Researcher: The target is the preprotein translocase subunit TatB from Actinomycetes, possibly a single domain of it: MSGPVGGTAPPEGTAPAAGTAPVEVLDCRGQRCPLPVIKLARRLPELPVGAVLRVLADDPAAAVDIPAWCRMRGQEFVAAHDEGPGYDVRRVG

The starting design is an 88-residue minibinder: GSNELVPLNDLAAQFSSLLRRMRKRAKKEGAEERAERLYMIGVELLSKLIDKNGSDKYVTESDAREVKRRFKKALEADPLFPDKEFDQ

Here is the predicted structure of the unmutated complex.
Amino acid sequence: MSGPVGGTAPPEGTAPAAGTAPVEVLDCRGQRCPLPVIKLARRLPELPVGAVLRVLADDPAAAVDIPAWCRMRGQEFVAAHDEGPGYDVRRVG
Amino acid sequence: GSNELVPLNDLAAQFSSLLRRMRKRAKKEGAEERAERLYMIGVELLSKLIDKNGSDKYVTESDAREVKRRFKKALEADPLFPDKEFDQ
Repeated sequence: MSGPVGGTAPPEGTAPAAGTAPVEVLDCRGQRCPLPVIKLARRLPELPVGAVLRVLADDPAAAVDIPAWCRMRGQEFVAAHDEGPGYDVRRVG
Repeated sequence: GSNELVPLNDLAAQFSSLLRRMRKRAKKEGAEERAERLYMIGVELLSKLIDKNGSDKYVTESDAREVKRRFKKALEADPLFPDKEFDQ
């Protein structure tokens, strides 16, 4: 009777496909900053508001530069991931 | 020659190195907002260069010099971040 997921299935797990899941991956590995930031700045406005873009960037500066860019442009920095490394950014308007 | 191609990644690395030093100096002097504004100017200049060249891998040497010149001009407007380190 009990399902594999207790009574705490992800709220709107069927609805928010645009929540934190990226709709696109920008692969900027091998590029020195600020090139990944430039590609982020160009691609994000082409995506729907609310969409998450995952940027892959192996320059250690990206860990500082991408969140800083989000702050300066009023976009949402969603998460950093050790694999890639990756940085998730949501378009906010 | 002036039309010789330079890897864009090399130019970006020069900007990144300078911006990193500016960020460190800004933290020491309590001027982080100014450093972030200069960072965005550098981002904008490189972005325009990519548009002009139609390539995100190479740029001409003359365009690289022009972008550096424009960024130096922005640095000269801020006495905390003089452009002498970018000349190298």

Where do they meet?

Modeller: Two binder helices cover a nonpolar patch formed by target P34, L35, V37 and I38 and reach across to target W69 and M72. Around these lie the target's charged R32, K39, R42, D65, R71 and R73. Nothing here is measured in a lab: both the structures and the effects of edits are computed predictions.

Researcher: Binder I50, on helix 2, rests against target I38 and R42. What does I50Y do?

Modeller: It is predicted to be neutral. Tyrosine touches target R42 but not I38, and binder S47 loses its hydrogen bonds to that arginine, at no apparent cost. Only improvements are carried forward, so the start remains the best design so far.

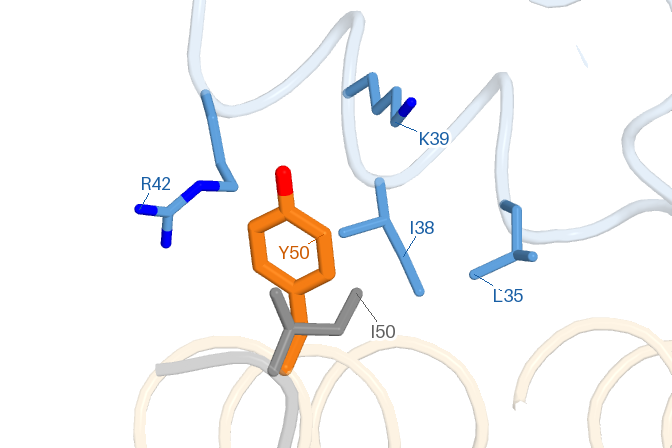
I50Y beside target L35, I38, K39 and R42, with the old side chain gray, the new one orange and target residues blue. Here and below, any dashes link polar atoms that lie close in one sampled model; only those that persist from model to model count as bonds in the text.

Researcher: Next door, binder D51 forms a salt bridge with target R42. What about D51E?

Modeller: The modelled interaction is about the same, and D51 stays. The longer glutamate only grazes R42, which suggests this salt bridge contributes little.

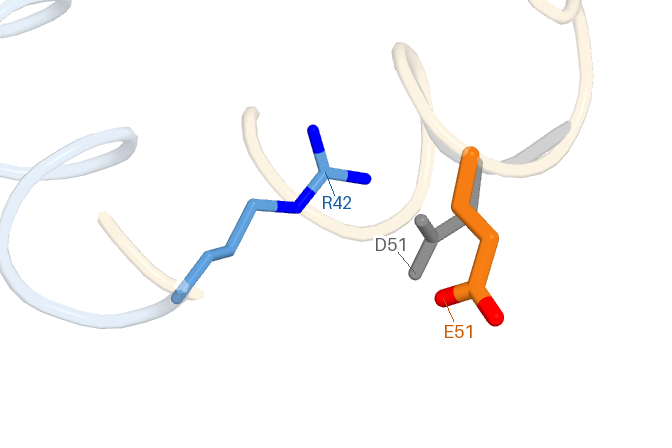
D51E with target R42.

Researcher: On helix 1, binder A12 lies against target R32 and L35. How does A12L fare?

Modeller: It is predicted to improve binding and becomes the best design so far. Leucine meets the same residues, probably filling the space beside them more fully than alanine's methyl group. Binder D56, in a loop, also comes to touch target L35.

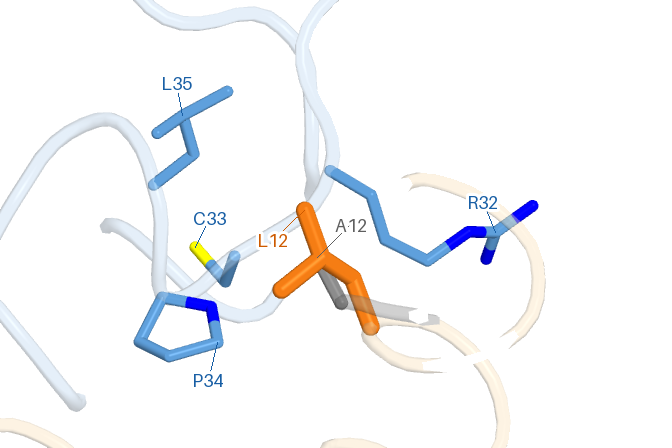
A12L with target R32, C33, P34 and L35.

Researcher: Binder Y39, on helix 2, contacts target P34 and D65. What happens with Y39L?

Modeller: The predicted effect is positive, so L39 is carried forward with L12. Leucine keeps the contact with target D65 and gives up P34. The contacts alone don't explain the gain, though a compact aliphatic side chain may fit more easily than a rigid ring.

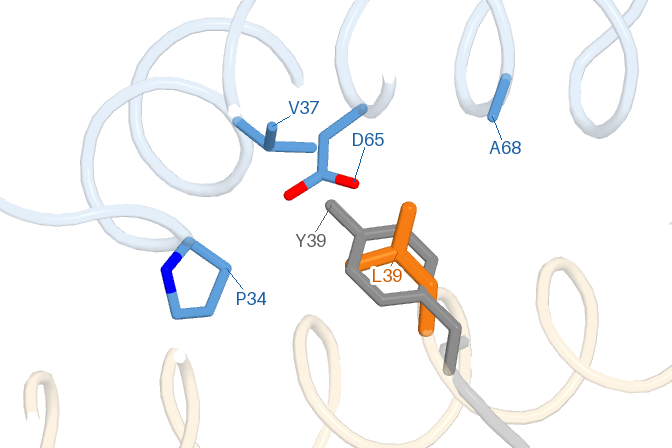
Y39L with target P34, V37, D65 and A68.

Researcher: Binder G42, in the same helix, has no consistent contact with the target. And G42A?

Modeller: It is predicted to be neutral and is not kept. Alanine makes no lasting contact either. It generally suits a helix better than glycine, but no advantage shows here.

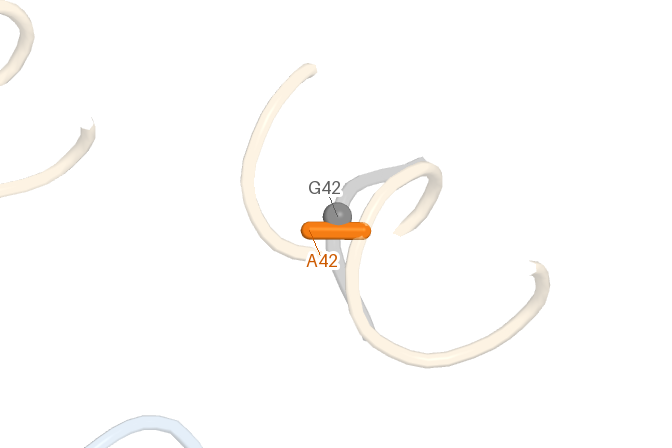
G42A, with no target residue near enough to draw.

Researcher: Binder N9, on helix 1, leans on target R32. What does N9V change?

Modeller: The calculation has no clear preference, so N9 remains. Valine loses touch with the target, while other contacts come and go along both helices. The asparagine's contact seems dispensable.

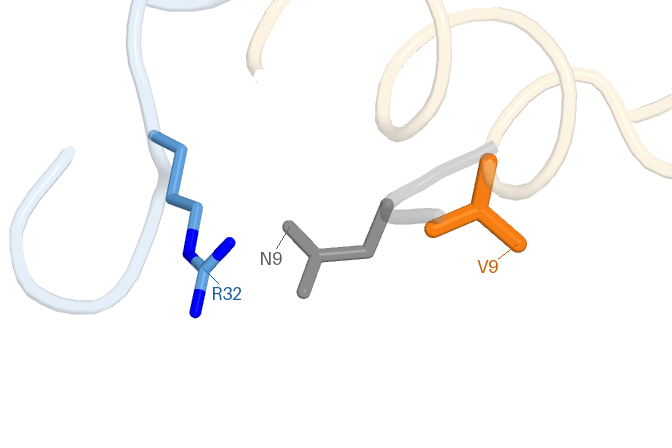
N9V with target R32.

Researcher: Binder R37, on helix 2, only brushes target M72. How about R37N?

Modeller: Predicted binding hardly changes, and R37 stays. Asparagine is just as marginal against M72, as might be expected at the edge of an interface.

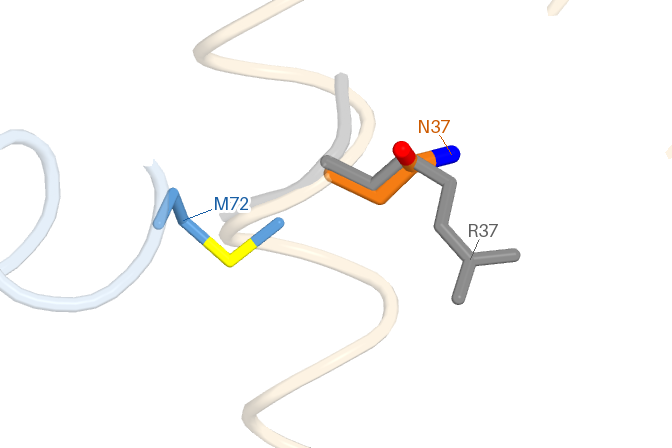
R37N with target M72.

Researcher: Binder L39 sits against the acidic target D65. What does L39R do?

Modeller: It is strongly disfavored by the calculation, so leucine stays. Arginine does form a salt bridge with D65, but the binder shifts on the target, and helix 1 loses contacts with target R32 and V64. The long, charged side chain probably cannot fit the original arrangement, and pairing charges does not make up for that.

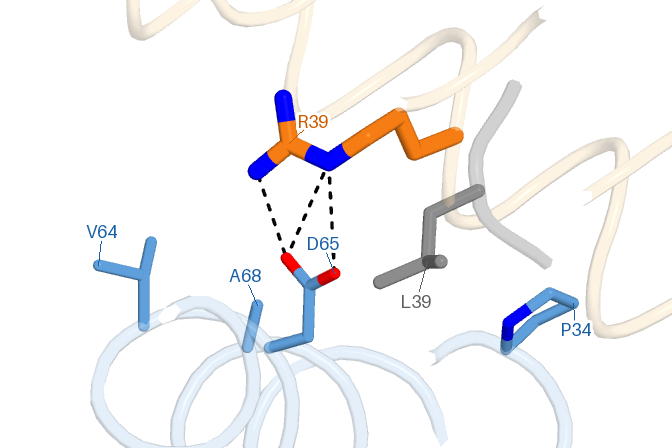
L39R with target P34, V64, D65 and A68.

Researcher: Binder R23, on helix 1, touches target V64 and forms a salt bridge with D65. What about R23K?

Modeller: It is predicted to impair binding and is dropped. Lysine preserves the salt bridge but loses target V64, and binder I50 parts from target I38. Charge alone appears insufficient, and arginine's longer reach and flat end may supply useful packing.

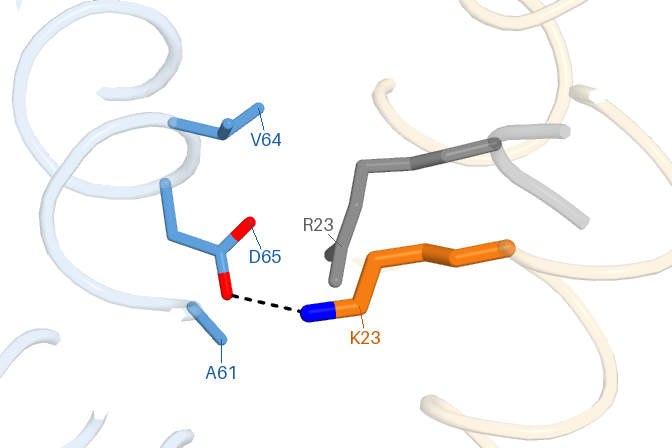
R23K with target A61, V64 and D65.

Researcher: A turn away, binder L19 contacts target P34. How does the L19F variant do?

Modeller: The modelled interaction gets weaker, so L19 is retained. Phenylalanine still meets P34, while binder R20 comes near the like-charged target R32 and other helix 1 contacts rearrange. The ring may be too bulky, but the same rearrangement accompanies the neutral G42A, so the contacts don't settle the cause.

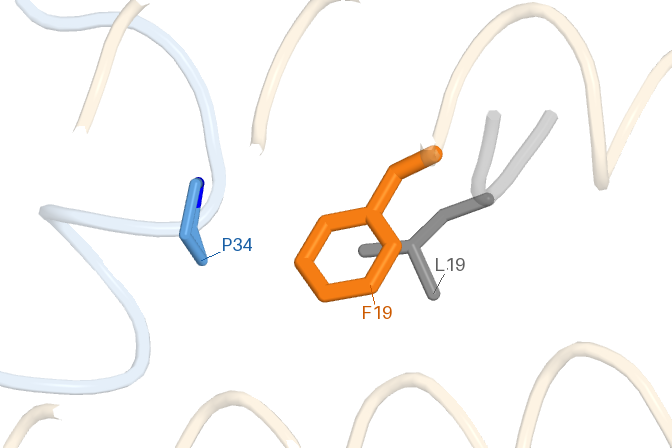
L19F with target P34.

Researcher: Binder L12 lies against target R32 and L35. What happens with L12W?

Modeller: It is predicted to be highly deleterious, and L12 stays. Tryptophan touches target L35 and I38 but leaves R32, as do binder N9 and A13. With leucine favored over both alanine and tryptophan, this spot seems to suit a medium-sized nonpolar side chain.

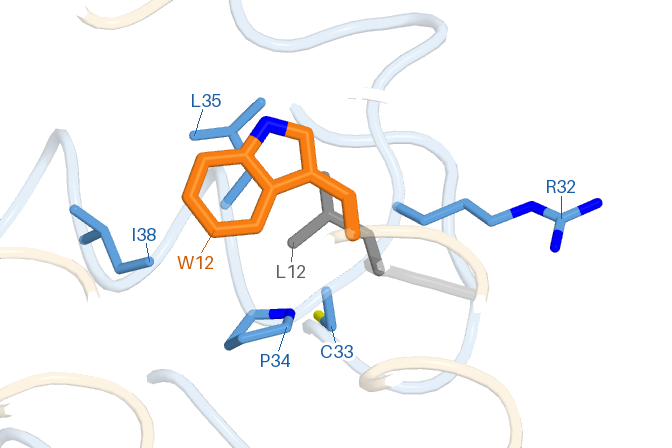
L12W with target R32, C33, P34, L35 and I38.

Researcher: Binder L46, on helix 2, rests on target P34 and I38. And L46W?

Modeller: It is predicted to be neutral and is not adopted. Tryptophan only skims those residues, while binder L12 and F15 gain contact with target P34, which may compensate.

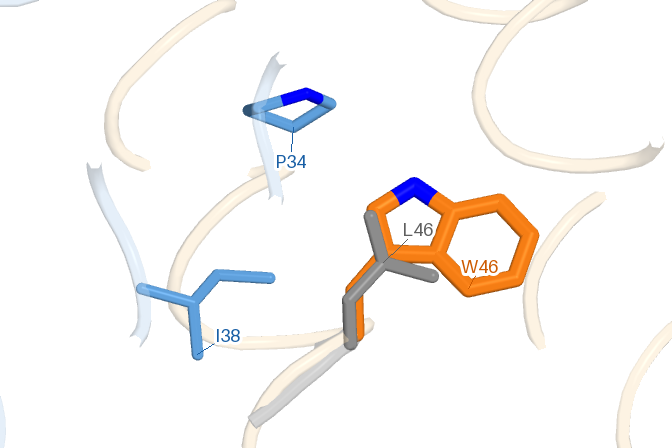
L46W with target P34 and I38.

Researcher: Binder E36, on helix 2, touches target A68 and M72 and forms a salt bridge with R71. What does E36D do?

Modeller: It is predicted to be beneficial, and D36 joins L12 and L39 in the best design so far. Aspartate keeps target R71 and M72 but lets go of A68. Elsewhere, binder F15 meets target P34, binder S16 hydrogen-bonds to the target C33 backbone, and binder D56 touches target L35. The shorter acid may let the binder settle better, though the F15 and S16 contacts also appear in variants that bring no gain.

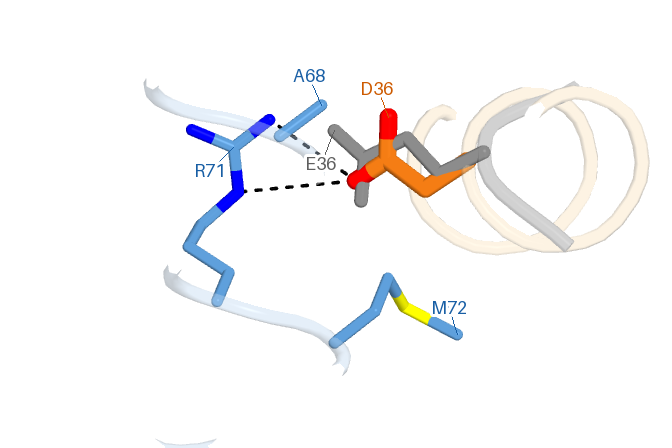
E36D with target A68, R71 and M72.

Researcher: Binder R37 still just grazes target M72. What about R37Y?

Modeller: The calculation treats the two about equally, so R37 remains. Tyrosine also makes only glancing contact. Together with R37N, this suggests the position has little influence on the interface.

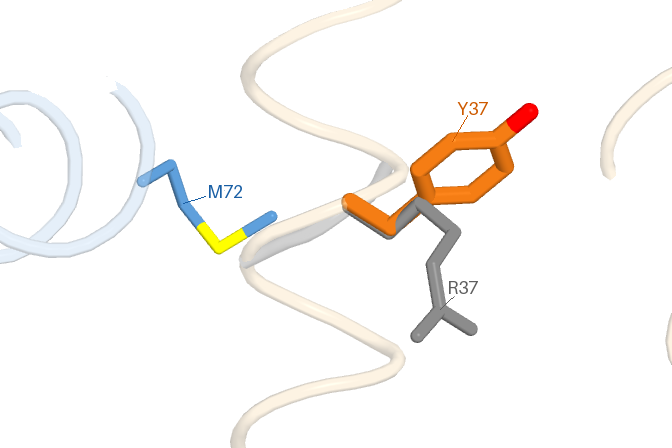
R37Y with target M72.

Researcher: Binder A13, on helix 1, touches target R32. How does A13S fare?

Modeller: The predicted effect is negligible, and A13 stays. Serine replaces the packing with a hydrogen bond to R32. That may be an even trade, since both polar groups could otherwise bond to water.

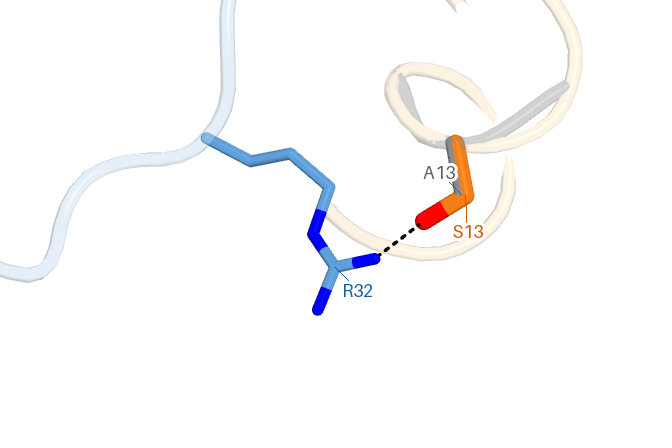
A13S with target R32.

Researcher: Binder V43, on helix 2, sits against target V37 and I38. What does V43L do?

Modeller: It is predicted to be neutral, so V43 is kept. Leucine holds on to target V37 and exchanges I38 for P34. Either side chain seems to cover this nonpolar patch adequately.

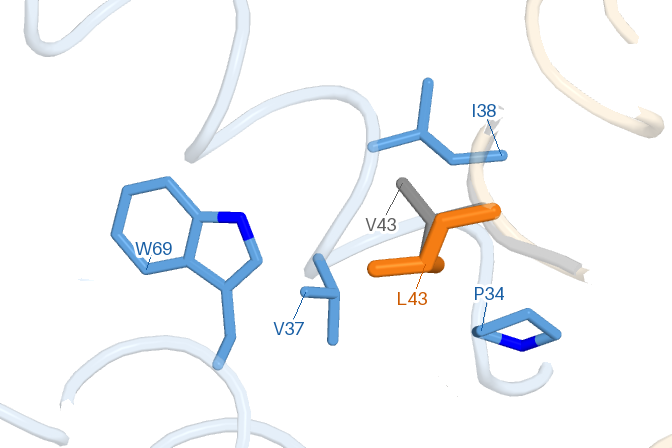
V43L with target P34, V37, I38 and W69.

Researcher: Which design is best overall?

Modeller: The one carrying A12L, Y39L and E36D. It is predicted to bind far better than the start, with a confidently modelled interface: GSNELVPLNDLLAQFSSLLRRMRKRAKKEGAEERADRLLMIGVELLSKLIDKNGSDKYVTESDAREVKRRFKKALEADPLFPDKEFDQ

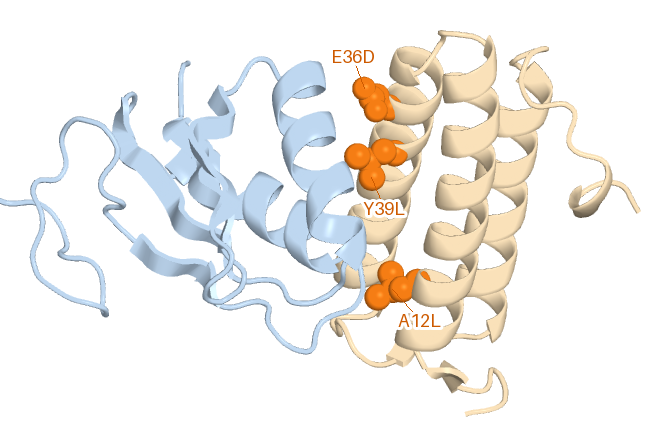
The whole final complex, with the target pale blue, the binder pale orange and side chains that differ from the start as orange spheres.

Researcher: So what does this target want from a binder?

Modeller: The predictions favor medium-sized aliphatic side chains at three binder positions: leucine at 12 against target R32 and L35, at 19 near target P34, and at 39 against target D65 and A68. They also favor particular charged residues: arginine over lysine at 23, meeting target V64 and D65, and aspartate over glutamate at 36, pairing with target R71.

Binder M40, V43, L46 and I50 extend the nonpolar face, and binder S47 and D56 make polar contacts with target R42 and K39, respectively, although positions 40, 47 and 56 are untested. The edits at binder positions 9, 13, 37, 42, 43, 46, 50 and 51 make little predicted difference.

Besides lysine at 23, the calculation disfavors phenylalanine at 19 and, most strongly, tryptophan at 12 and arginine at 39, even though that arginine gains a salt bridge.